User: The target is a DUF4265 domain-containing protein from Chitinophaga: MLISAPEQFLRGVCIHDVEIFPIFRPAFINRPPMHEFVKILFRYHSSILEELTAESLWAIPIDKAKGHYEIDSIPLYAPIVTKGDIVFATYEVNEPTLVYQDTILPSGSSTIQVIMMSSSKDVEAIRQLFKLMGCSSAVVNNNYFVIHVPAALDYMPVKRRLEQLSKSGTLDYAEALLSENHQYV

The starting design is a 69-residue minibinder: MSDKRLILFLVEVFIRNFTSKEKGLSEEEAKAARRRGIERALKYVRSQPSSEENRSVEEILEKMLEEVQ

Modelled complex:
């Protein structure tokens, strides 16, 4: 026989949808809880450098007891994860930060690495172009930036634009991590 | 510092871009694609301000280009 337990206190009600003005007004401002951010170290092999190297990415804890975290940064260098991936990470002996161990759930998004080939003019205009198409980006310097392609976004128009800009000599690019959602024949 | 390492990383991106874009490449096509990637990377490095680091990367690329035939 199955018995259900009462659920009177577990309905997460978001009080942000109900505006109750406080009676007294100190200068204190209540802000909703923000994401707790952690850093995760990602080791990867660079064939040109002939060594293991590393990049730290910001992540949001999903389930700390299981060691599950959601990546919240666009990787600049490491090609093994992308923003939105749920990963398993743990502390290692003598390592003060979490270390990536495995990807639990791919986000379905992609990371594109972009190198400006002409003198770094118009980097911001090019980033804005891809922003208008639904992407986001992160800048390393005047010659290098990375693009995040959300899982639900059709990558083909983005790729066509990258190809046009590459053929014109404006930039070159690489598909550092191309999700199954974005792999076309 | 990290300038040489960054330049070498960008070289790796150039080579990966040319060698991983095509499916079903023949051995000759893959070799040609790698050569073009190295040549494009060399053009980029030569366009940068002169430095010991850039010359060192240039020498690595020149050797790689000789090896790809």
């Amino acid at each position: 026989m199955l018995i259900s337990a009462p659920e009177q206190f577990l309905r997460g009600v978001c009080i942000h949808d109900v505006e109750i003005f406080p009676i007294f007004r100190p200068a204190f401002i209540n802000r909703p809880p923000m994401h707790e951010f952690v850093k995760i170290l990602f080791r990867y092999h660079s064939s040109i450098l002939e060594e293991l190297t590393a990049e730290s990415l910001w992540a949001i804890p999903i389930d700390k007891a299981k060691g599950h975290y959601e990546i919240d940064s666009i990787p600049l260098y490491a090609p093994i994860v992308t923003k939105g991936d749920i990963v398993f990470a743990t502390y290692e002996v003598n390592e003060p930060t979490l270390v990536y161990q495995d990807t639990i759930l791919p986000s379905g998004s992609s990371t594109i690495q972009v190198i400006m080939m002409s003198s770094s003019k118009d980097v911001e205009a090019i980033r804005q172009l891809f922003k208008l198409m639904g992407c986001s980006s992160a800048v390393v310097n005047n010659n290098y930036f990375v693009i995040h392609v959300p899982a639900a976004l059709d990558y083909m128009p983005v790729k066509r634009r990258l190809e046009q800009l590459s053929k014109s000599g404006t930039l070159d690019y690489a598909e550092a991590l191309l999700s199954e959602n974005h792999q076309y024949v | 510092m990290s300038d040489k390492r960054l330049i070498l990383f960008l070289v790796e991106v150039f080579i990966r871009n040319f060698t991983s874009k095509e499916k079903g490449l023949s051995e000759e096509e893959a070799k040609a694609a790698r050569r073009r990637g190295i040549e494009r990377a060399l053009k980029y490095v030569r366009s940068q301000p002169s430095s010991e680091e850039n010359r060192s990367v240039e020498e690595i690329l020149e050797k790689m280009l000789e090896e790809v035939q």

How does it sit on the target?

Model: Mainly through its first helix. Binder L8 lies against target I48 and L49, while binder F9, L10, V13 and F14 cover a largely hydrophobic patch including target Y77, I115, M117 and Y144. The binder's second helix adds R40 and Y44 near target M117. All structures and outcomes here are computed predictions, untested by experiment.

User: What does N17A do in the first helix?

Model: N17 hydrogen-bonds to the backbone of target Y173 and touches Y173 and A174. Computed binding goes up with alanine, making this mutant the reference, the design that later swaps build on. A17 touches target A174, and binder V11 now reaches target I48. A smaller side chain may let the helix settle better.

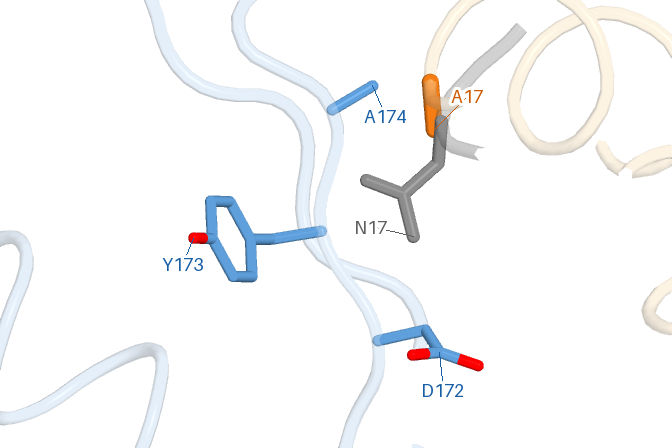
N17A beside target D172, Y173 and A174, with the old side chain gray, the new one orange and target residues blue. Dashes in these pictures mark polar contacts in a single prediction; the text goes by what most predictions agree on, which may be fewer bonds.

User: And F14N, a turn earlier?

Model: F14 rests against target I115, M117 and D172. The mutant is expected to be a much weaker binder, and it cannot be placed reliably. Small, polar asparagine probably cannot replace the ring's hydrophobic packing.

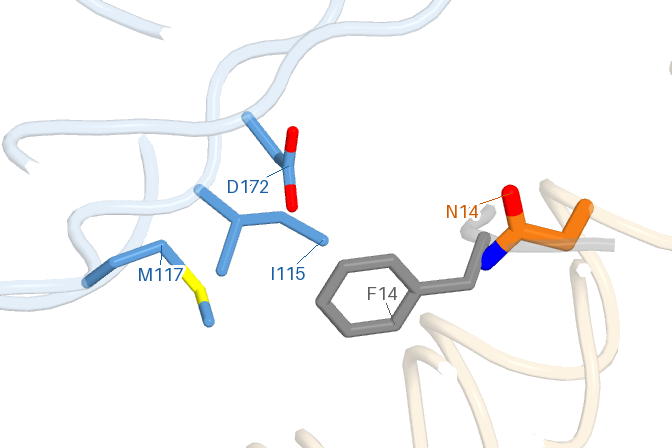
F14N laid onto the earlier design's pose, with target I115, M117 and D172.

User: What about E12Y/R40Y?

Model: E12 hydrogen-bonds to target S46 and touches I48; R40 forms a salt bridge with target D172. Computed binding drops steeply, with no dependable pose. Losing those polar contacts may be why, though neither swap is isolated.

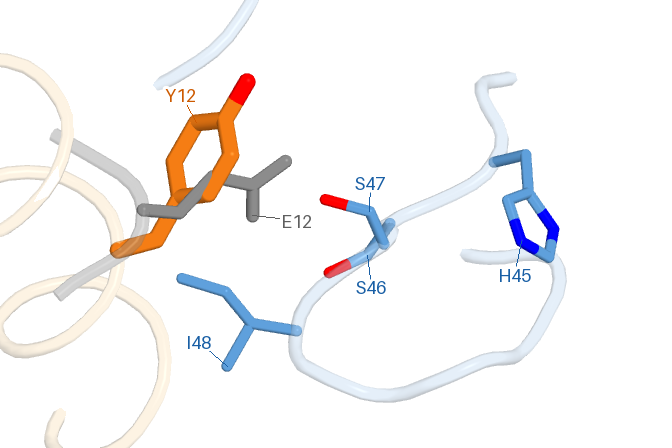
E12Y beside target S46, S47 and I48.

User: How does R5K/Y44F fare?

Model: In the reference, R5, early in the first helix, only grazes target L49, and Y44 lies on target I115 and M117. Computed binding rises sharply, and both swaps enter the reference. K5 packs against target L49 and pairs with E51, while F44 keeps the tyrosine's partners and adds target N143. The salt bridge, the less polar ring or both could be responsible.

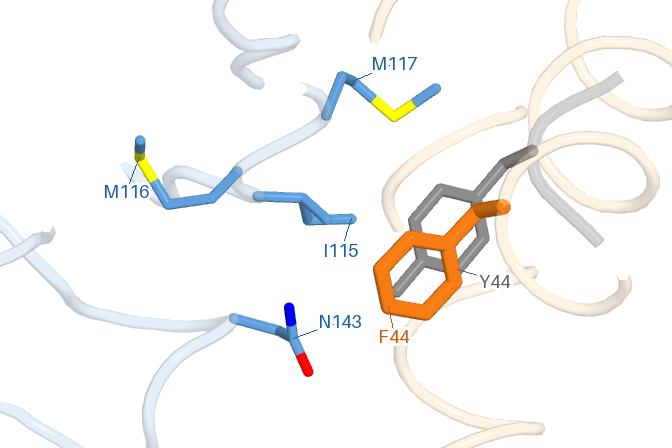
Y44F with target I115, M117 and N143.

User: What happens with L10F/A17V?

Model: L10 contacts target I115 and Y144, and A17 just brushes target Y173 and A174. A much weaker binder is expected. F10 keeps only target I115, while V17 presses on target Y173 and A174. Extra bulk at either position may disturb the helix's fit.

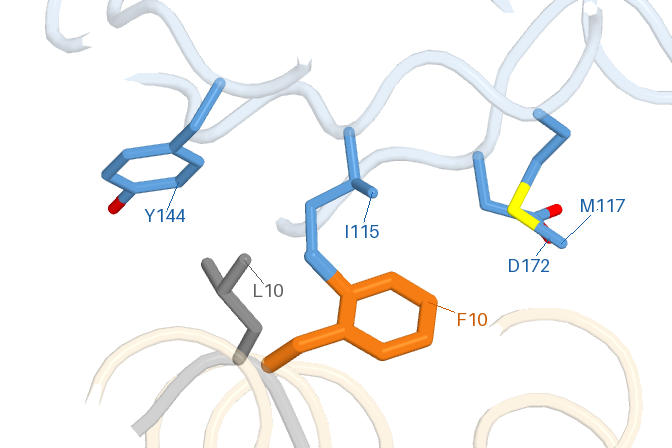
L10F near target I115, M117 and Y144.

User: And L8Y?

Model: L8 meets the target's loop residues I48 and L49. Computed binding goes down. Y8 touches the same pair, but binder R40 loses target M117, so the larger ring may shift the binder.

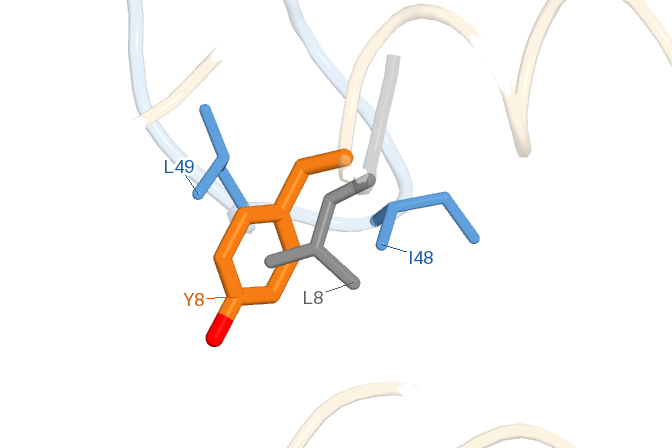
L8Y against target I48 and L49.

User: What does E12R/R16M do?

Model: Both first-helix residues make hydrogen bonds, E12 to target S46 and S47, and R16 to target Q113. This mutant is expected to bind far more weakly, and its placement is uncertain. Reversing one charge and removing another probably disrupts those bonds, though each swap's share is unknown.

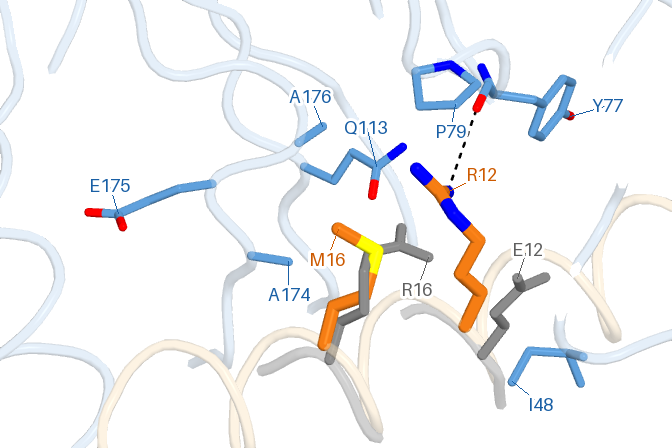
E12R/R16M with target I48, Y77, Q113 and A174.

User: How about F9Q?

Model: F9 sits against target Y77 and Y144. Computed binding falls a long way. Q9 retains only target Y77, although binder V13 picks up Y144. The two tyrosines seem to prefer an aromatic neighbor to a polar amide.

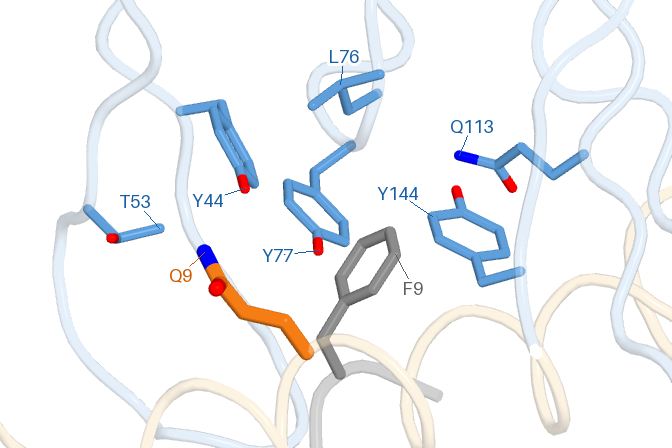
F9Q beside target L76, Y77 and Y144.

User: And L6E, near the start of that helix?

Model: L6 touches target V140. The mutant is expected to be a weaker binder. E6 hydrogen-bonds to target N141, but binder F9 loses target Y144, and binder K21 loses its salt bridge to target E163. The new bond apparently does not repay those losses.

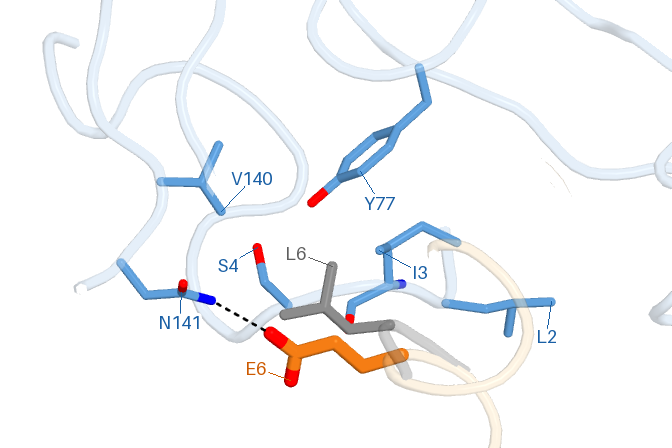
L6E near target Y77, V140 and N141.

User: What does R40N change?

Model: R40 lies along target M117 while pairing with D172. Computed binding goes down sharply. N40 scarcely reaches target M117, and binder K21 trades target E163 for the backbone of Y173. Asparagine is short and uncharged, so it likely fills neither of arginine's roles.

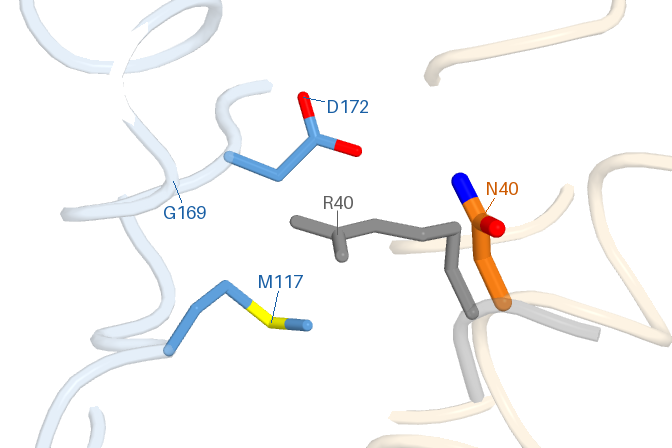
R40N with target M117, G169 and D172.

User: What about A17V/F44V?

Model: A17 lightly touches target Y173 and A174, and F44 covers target I115, M117 and N143. The prediction is a far weaker binder with no settled pose. Valine could be too bulky at 17, too small at 44, or both.

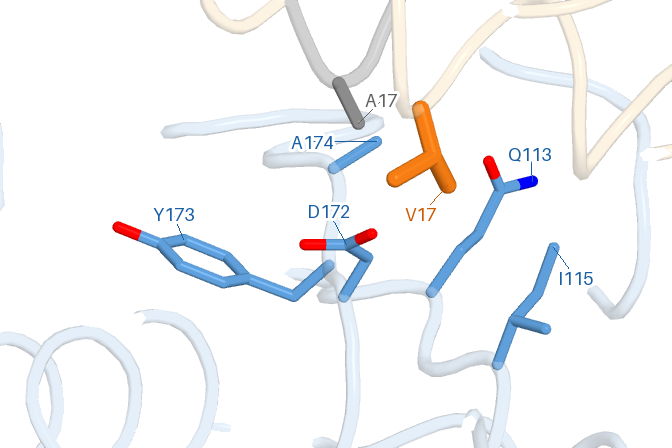
A17V beside target D172, Y173 and A174.

User: And K23M/F44Y?

Model: K23, in a binder loop, skims target V185, while F44 contacts target I115, M117 and N143. Computed binding is much lower, and no reliable pose emerges. The restored hydroxyl may suit this mostly nonpolar patch poorly, but the loop swap could also be the cause.

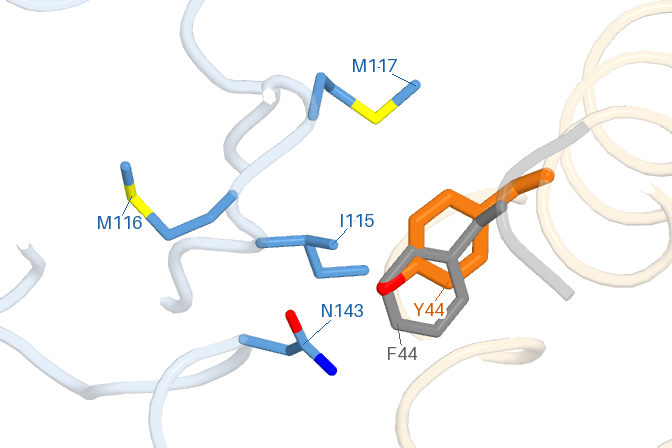
F44Y with target I115, M117 and N143.

User: How does R40K fare?

Model: R40 bridges to target D172 and leans on M117. With lysine, computed binding drops greatly. K40 keeps the salt bridge but loses target M117, and binder K21 again parts from target E163. Charge alone seems insufficient; arginine's reach and flat guanidinium group probably matter too.

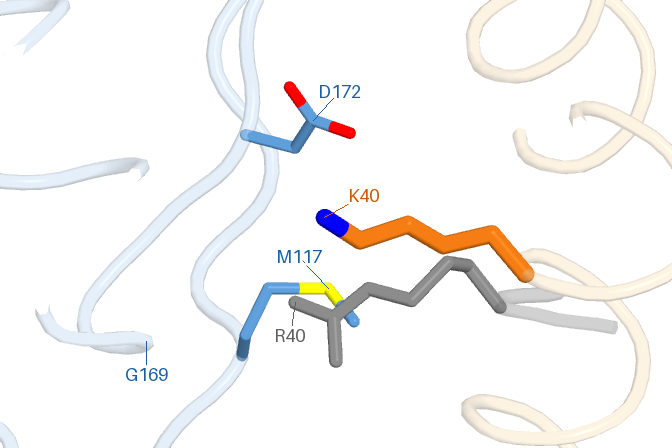
R40K with target M117, G169 and D172.

User: What happens with F18Y?

Model: F18, late in the first helix, rests against target D172. This mutant is expected to be a much stronger binder and becomes the reference. Y18 keeps that packing and adds a hydrogen bond to D172, although binder M64 loses target I48. The hydroxyl likely gives the carboxylate a partner that phenylalanine cannot offer.

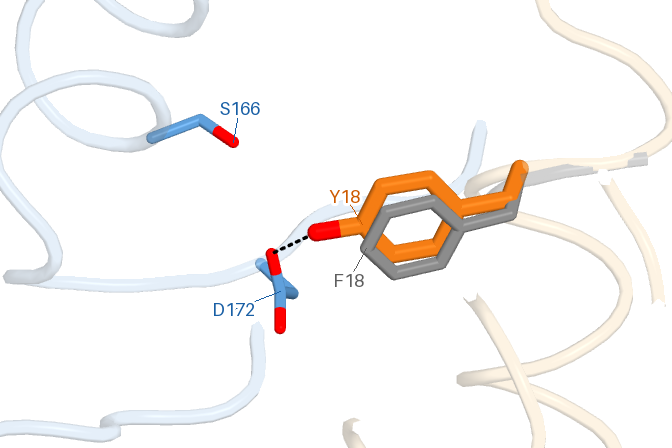
F18Y beside target S166 and D172.

User: And K5E/E12P?

Model: K5 touches target L49 and pairs with E51; E12 hydrogen-bonds to target S46 and touches I48. Computed binding falls steeply. E5 has no lasting target contact, and P12 keeps only target I48. Binder F9 also loses target Y144, and binder Y18 loses target D172. Repulsion from target E51 and distortion of the helix by proline are both plausible causes.

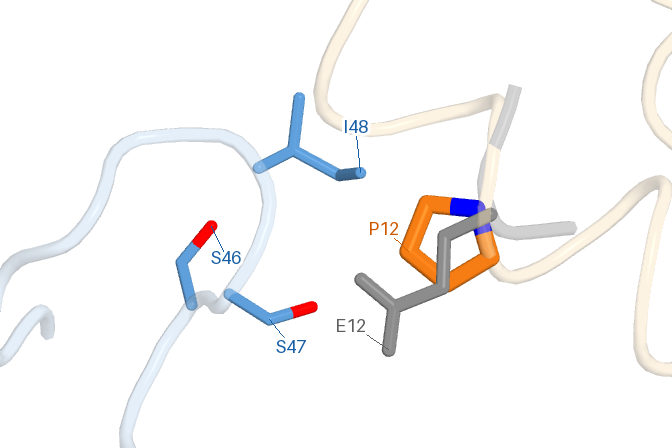
E12P beside target S46, S47 and I48.

User: Which design is best overall?

Model: The reference carrying R5K/N17A/F18Y/Y44F: MSDKKLILFLVEVFIRAYTSKEKGLSEEEAKAARRRGIERALKFVRSQPSSEENRSVEEILEKMLEEVQ

It is expected to be a much stronger binder than the starting design, and its interface is modelled with confidence.

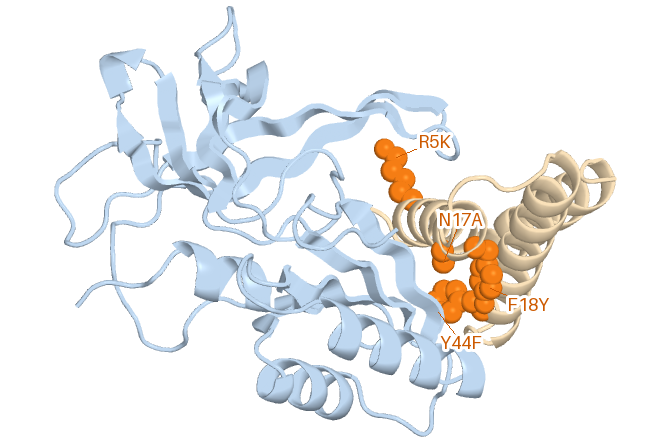
The final complex, with the target pale blue, the binder pale orange and the side chains changed from the start as orange spheres.

User: So what does this target want from a binder?

Model: The predictions favor a hydrophobic core with well-placed polar partners around it. Binder F9 and F14 supply rings for target Y77 and Y144, and for I115 and M117, respectively. Leucine suits binder positions 6 and 8, and small alanine suits 17. Target D172 is best served by tyrosine at binder position 18 and arginine at 40.

Paired swaps give less certain support for binder L10 and F44 in the core, K5 near target E51, E12 near target S46 and R16 near target Q113. They also caution against charge reversals there and proline in the first helix. The clearest things to avoid are polar amides in place of binder F9 or F14, and shorter side chains at binder position 40, even one that keeps the charge.